Biochemist: The target is an anti-sigma factor antagonist from a Hydrogenedentes bacterium. The site spans helices and neighbouring loops, with hydrophobic side chains bordered by polar ones.

Its sequence is: MSDKPLVSFDVRGAITVGQIEAGSVLDAMNVSQFGAQVGDYVKRNPGLRLLLDFGRVEYLSSAVLTELLRINQACKADGGDLKLCSLNKDIAKVFEITNLDKLFTIYSAPADEAVIKYARSLTIEAEETAWSHVQKDV

The 66-residue minibinder starts as: SSEELRRRLRRLVREIRRAGRRIERNGLQDELIERFARELEEAERVIRELTGVEKPEAFPSALAAQ

Structure prediction before any mutation:
Amino acid sequence: MSDKPLVSFDVRGAITVGQIEAGSVLDAMNVSQFGAQVGDYVKRNPGLRLLLDFGRVEYLSSAVLTELLRINQACKADGGDLKLCSLNKDIAKVFEITNLDKLFTIYSAPADEAVIKYARSLTIEAEETAWSHVQKDV
Amino acid sequence: SSEELRRRLRRLVREIRRAGRRIERNGLQDELIERFARELEEAERVIRELTGVEKPEAFPSALAAQ
């Protein structure tokens, strides 16, 4: 299994989906490789609007939570954003308890549905900006 | 003892929440992320001692119990 990446990236319009392929466990032994793979992708794609899909993740370690904060930091530094989806019930509770649910937008839906919601949020922002611009011209 | 570890875990959960709120208020600064990470690592260590489980599956359930 050494030749398979921990994350695979799929560009879906304005949104890029990062499918976590690390099996059911994302832990301290593979978190460094996970962070490097995502971090390298973020560097190559300034302004990246990333959706990380946890649908195959059953367990994670505390190191993963820290790495998610680092990835979020990197995305924001380049004008991008990071959103999460498909957290299982136990992982979602960890986010709530730690206040991480206030730092990330988390969709409870599977990735296909979450991408649609993400894309709609960008459309709404664009329409609001355009409306604001029209008001200035009046 | 088990009671002492549970008291420590409850204190750590409070510290972790505070650290998360600092990041929310002040942004994703390196120092704040590092502090959050240290508190999480300590909580994970305490949970491992309480439960005897090496796998991270005990981490969410033990935190939720606080």

Structural biologist: All the structures and effects here are model predictions, untested by experiment. The binder meets the site with three helices and a loop. Each mutant is compared with the working design, the best so far.

Biochemist: Good or bad for binding: D30L?

Structural biologist: Bad, by prediction. D30, in binder helix 2, hydrogen-bonds to target Q73. Leucine cannot make that bond and only grazes Q73, while binder I33 loses contact with target R70.

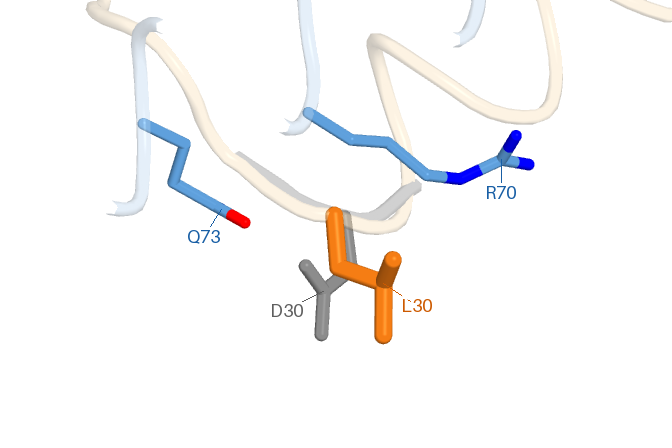
D30L beside target R70 and Q73, with the old side chain gray, the new one orange and target residues blue. Here and below, any dashes link polar atoms that lie close in one sampled model; the text goes by what most predictions agree on, which may be fewer bonds.

Biochemist: Does the E44K mutant retain less affinity than the working design?

Structural biologist: Yes, it is predicted to retain far less. E44, in binder helix 2, hydrogen-bonds to both the backbone and side chain of target S62. Lysine cannot accept hydrogen bonds, a plausible cause, though the mutant cannot be reliably placed on the target.

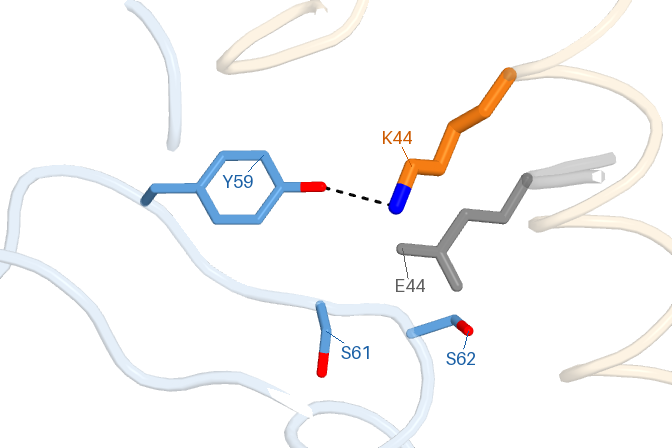
E44K with target Y59, S61 and S62.

Biochemist: Is E57Q bad news for binding?

Structural biologist: No, the prediction is neutral. Either side chain rests against target Y59 from binder helix 3, so the charge seems dispensable. The working design keeps E57.

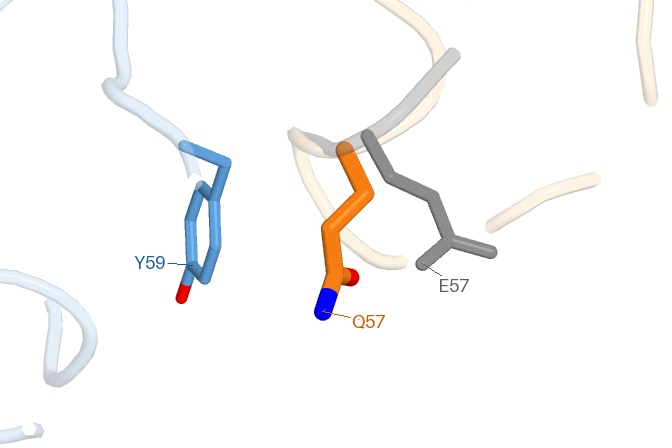
E57Q beside target Y59.

Biochemist: Is binding gained or reduced with P56K?

Structural biologist: Neither; modelled binding is about unchanged. P56, in binder helix 3, skims target Y59, L60 and S61, and lysine finds no lasting partner. Binder R17 gains contact with target T98 and N99, while binder P60 leaves target D90. Proline stays.

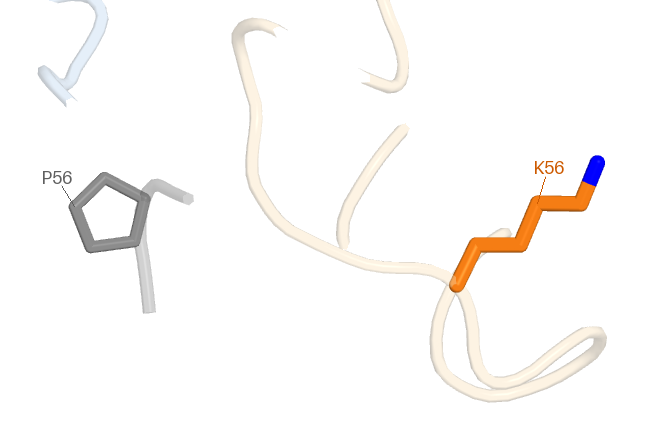
P56K, with the old binder laid onto the new pose.

Biochemist: Do E44L and E57M together make this binder stickier?

Structural biologist: No, far less sticky in the model. No dependable arrangement emerges, so the new contacts are unknown. Leucine cannot reproduce the hydrogen bonds to target S62, which makes E44L a suspect, but E57M could contribute.

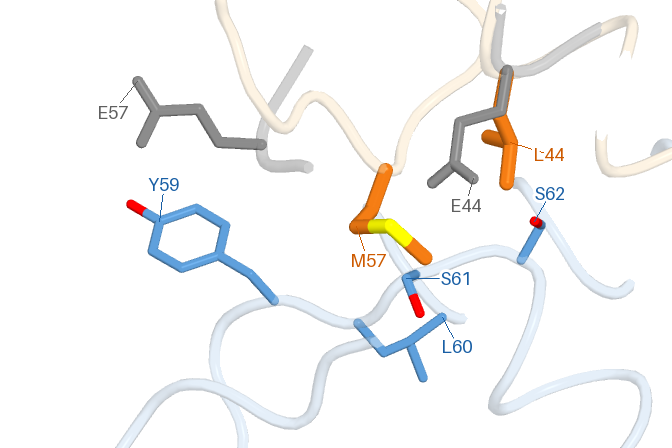
E44L and E57M laid onto the earlier design's pose, with target Y59, L60, S61 and S62.

Biochemist: Good or bad for binding: L40F with F59L?

Structural biologist: Bad, as computed. In binder helix 2, L40 touches target L65, and phenylalanine also reaches S62 and T98. In helix 3, binder residue 59 trades target S62 for V94. Redistributing the bulk may spoil the fit, though neither substitution is isolated.

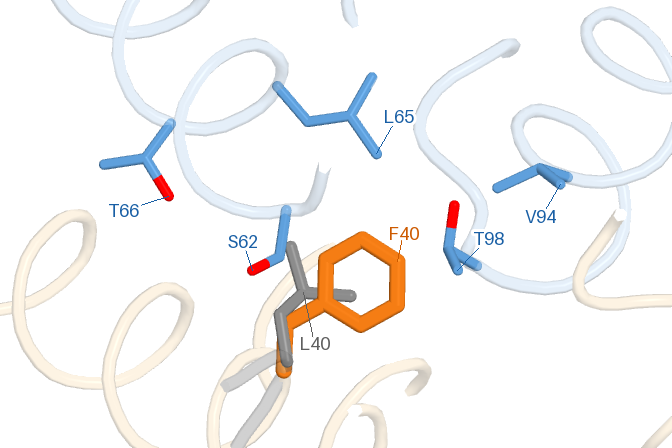
L40F among target S62, L65, T66, V94 and T98.

Biochemist: Does the mutant with R17E and F36I retain less affinity?

Structural biologist: Yes, far less is predicted. R17, in binder helix 1, hydrogen-bonds to the backbone of target I97, and F36, in helix 2, nestles against target L69, T98 and L100. Losing the donor, the ring or both could explain it, but the mutant's placement is too uncertain to tell.

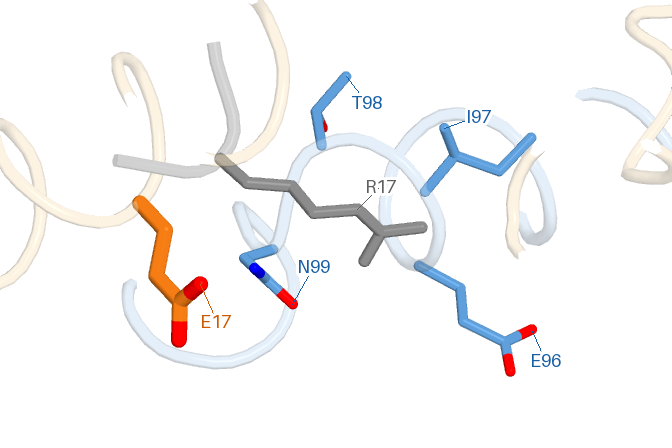
R17E with target E96, I97, T98 and N99.

Biochemist: Is L28I plus I33D bad news for binding?

Structural biologist: Yes, predicted binding suffers badly. The binder's loop residue L28 lies against target N72 and Q73, its backbone bonding to Q73; isoleucine meets target L69 instead. I33, in binder helix 2, covers target L69, R70 and Q73, whereas aspartate hardly reaches L69. A charge probably suits that leucine poorly, although either substitution may be costly.

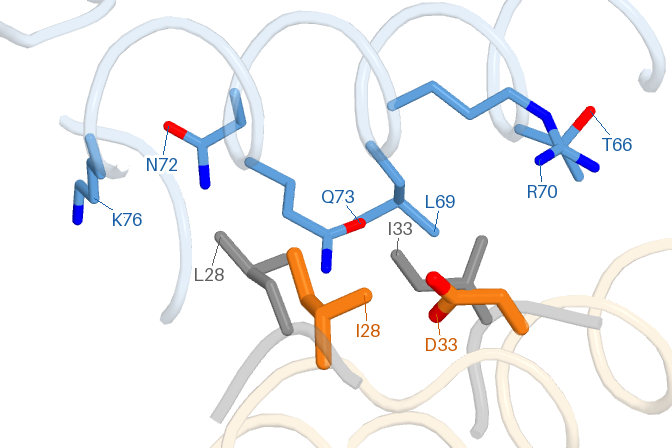
L28I and I33D near target L69, R70, N72 and Q73.

Biochemist: Is binding gained or reduced with I33V and F36L?

Structural biologist: Greatly reduced, the model says. Both smaller side chains keep only target L69, giving up R70, Q73, T98 and L100 between them. Hydrophobic character without the original size and shape appears insufficient here.

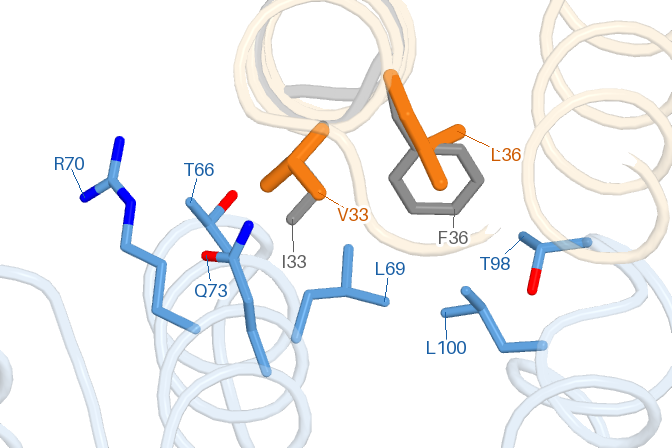
I33V and F36L with target L69, R70, Q73, T98 and L100.

Biochemist: Does I33T make the binder stickier?

Structural biologist: No, it is expected to be much less sticky. The smaller, more polar threonine holds no stable target contact. Binder L28 and D30 also lose their hydrogen bonds to target Q73, and binder E44 its bond to the target S62 backbone. I33 may therefore help seat the whole helix.

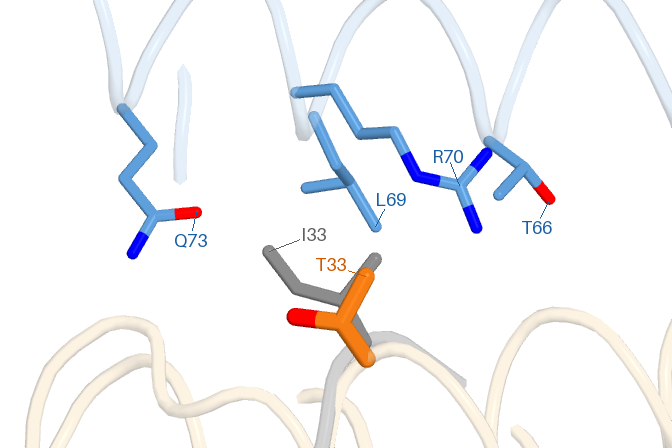
I33T with target T66, L69, R70 and Q73.

Biochemist: Good or bad for binding: E24P?

Structural biologist: Very bad, by prediction. E24, in binder helix 1, hydrogen-bonds to target N99 and lies along K102 and L103. Proline merely brushes L103 and, lacking a backbone amide hydrogen, may also disturb the helix.

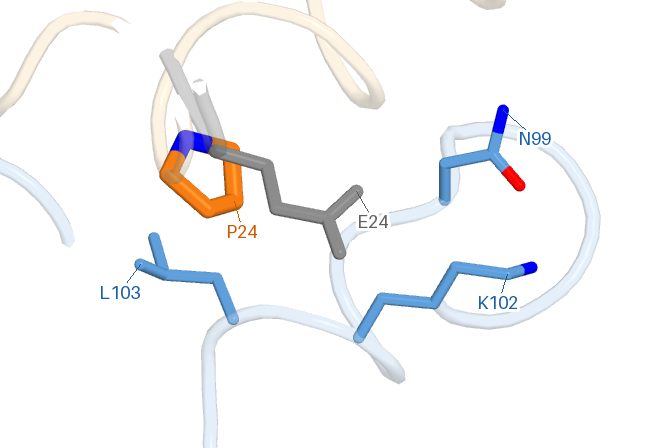
E24P near target N99, K102 and L103.

Biochemist: Does the E41M mutant retain less affinity?

Structural biologist: No, its computed affinity is about the same. Both glutamate and methionine scarcely reach target S62 from binder helix 2, suggesting a peripheral position. The working design is still the starting sequence.

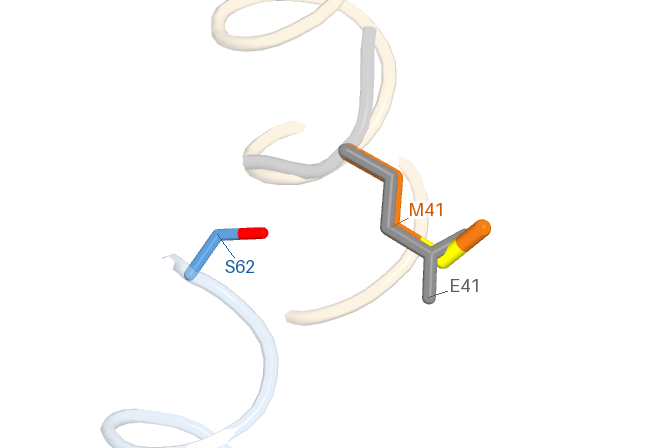
E41M beside target S62.

Biochemist: Is R21Q with P56A bad news for binding?

Structural biologist: No, good news: predicted binding rises, and both enter the working design. In binder helix 1, Q21 settles against target N99, which arginine only grazed. Binder A56 lightly touches target V25, D27, Y59 and L60. Nearby, binder F59 gains target L60 and L65, and binder P60 gains target I91, although binder I33 loses target Q73. Removing proline may let helix 3 settle better, but neither substitution can take sole credit.

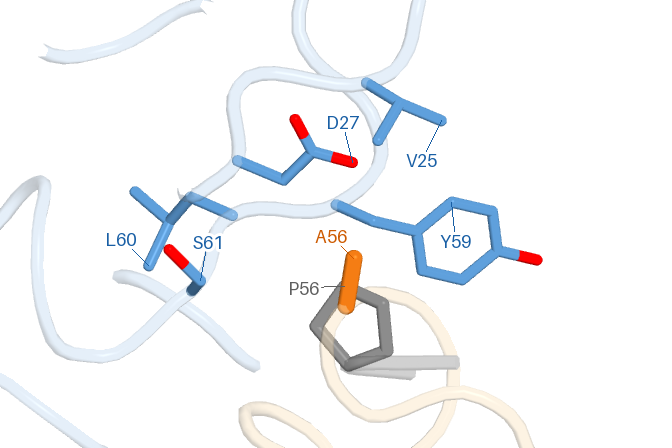
P56A with target V25, D27, Y59, L60 and S61.

Biochemist: Is binding gained or reduced with I16M?

Structural biologist: Reduced, in the model. Both side chains touch target T98 from binder helix 1. Binder Q21 loses target N99, yet binder I33 regains target Q73 and binder S61 bonds to target D90. These mixed changes do not clearly explain the decline.

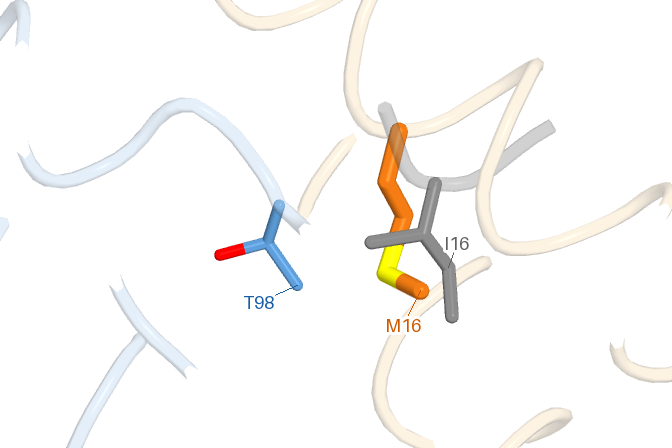
I16M beside target T98.

Biochemist: Does P60T make the binder stickier?

Structural biologist: Yes, stickier by prediction, so it joins the working design. In binder helix 3, proline touches target I91; threonine instead meets target Y59 and D90 and hydrogen-bonds to the backbone of target L60. Binder A56 also closes onto target Y59 and L60. Unlike proline, threonine can donate hydrogen bonds, which plausibly helps secure this loop.

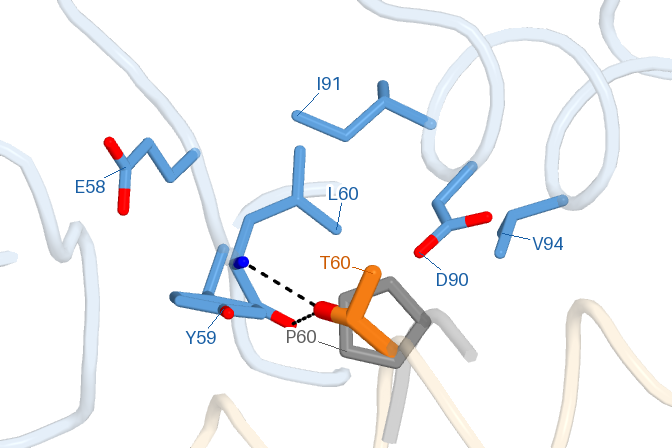
P60T among target Y59, L60, D90 and I91.

Biochemist: Good or bad for binding: F36L with E57D?

Structural biologist: Bad, as modelled. Binder L36 keeps target L69 but loses T98 and L100, while binder D57 still touches target Y59. Binder G20, Q21 and E24 lose their interactions with target N99. The missing ring looks the likelier cause, but the pairing leaves that open.

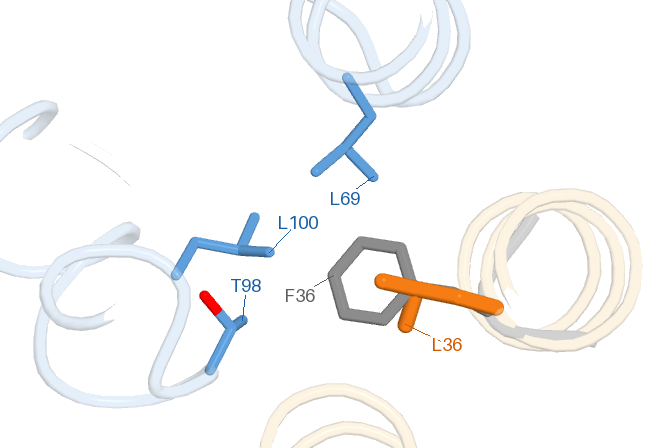
F36L with target L69, T98 and L100.

Biochemist: Does the mutant carrying L40F and E57L retain less affinity?

Structural biologist: Yes, much less is expected. Binder L57 keeps target Y59, and binder F40 spreads beyond target L65 to S62, T98 and L100. However, binder F36 loses target T98, and binder E44 its bond to the target S62 backbone. The added ring may displace useful neighbours, though E57L could share the blame.

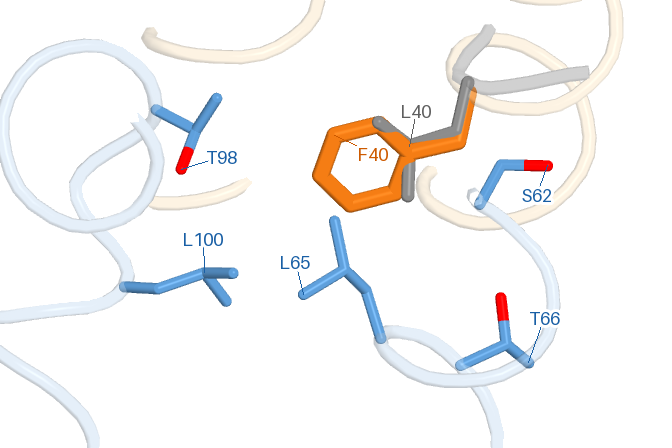
L40F among target S62, L65, T66, T98 and L100.

Biochemist: Is T60L plus A64L bad news for binding?

Structural biologist: Yes, computed binding suffers. Leucine at binder position 60 touches target Y59 and V94 but gives up D90 and the hydrogen bond to the target's L60 backbone. Further along helix 3, binder L64 meets target D90 and K93, just as alanine does. The lost bond may matter, as may hydrophobic bulk beside charged residues.

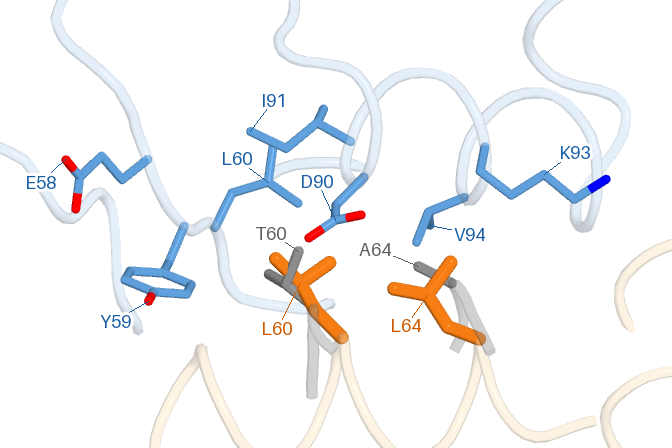
T60L and A64L with target Y59, L60, D90, K93 and V94.

Biochemist: Is binding gained or reduced with G20Y and A56G?

Structural biologist: Reduced, the prediction says. In binder helix 1, the G20 backbone hydrogen-bonds to target N99. Tyrosine instead lies against target N99, K102 and L103, while binder Q21 and E24 lose their hold on N99. Binder G56 only skims the target loop where alanine fits closely. Crowding at one site and looser packing at the other may both contribute.

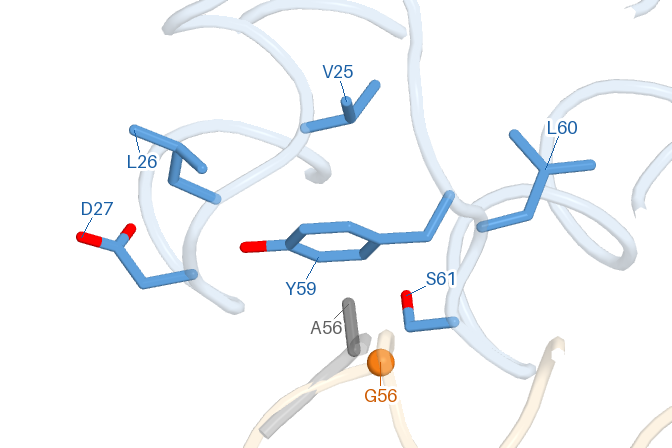
A56G near target V25, D27, Y59, L60 and S61.

Biochemist: Which design comes out best overall?

Structural biologist: The one carrying R21Q, P56A and P60T, which is predicted to bind far better than the start, with a confidently modelled interface.

Its sequence is: SSEELRRRLRRLVREIRRAGQRIERNGLQDELIERFARELEEAERVIRELTGVEKAEAFTSALAAQ

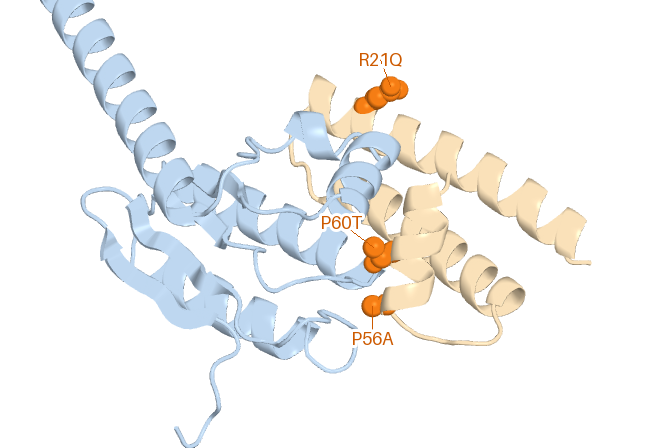
The whole final complex, target pale blue and binder pale orange, with side chains that differ from the start as orange spheres.

Biochemist: What does this target want from a binder?

Structural biologist: The predictions favor a closely fitted hydrophobic centre: binder I33 against target L69, an aromatic F36 spanning target L69, T98 and L100, and L40 against target L65. The evidence is most direct for I33, since the other two change only in pairs.

Around that centre, they favor hydrogen-bonding partners: binder E44 for target S62, D30 for target Q73, E24 for target N99, and R17 for the target backbone around I97. At the target's Y59 loop, they prefer a small donor, threonine, at binder position 60, and they favor binder A56 together with Q21 across the interface. Binder positions 41 and 57 tolerate methionine and glutamine respectively.

They argue against removing those polar partners, making binder position 33 smaller and polar, or placing proline at 24 or methionine at 16. Paired substitutions also caution against shrinking 36 and putting aromatic rings at 20 or 40, where extra contacts can come at the expense of existing ones.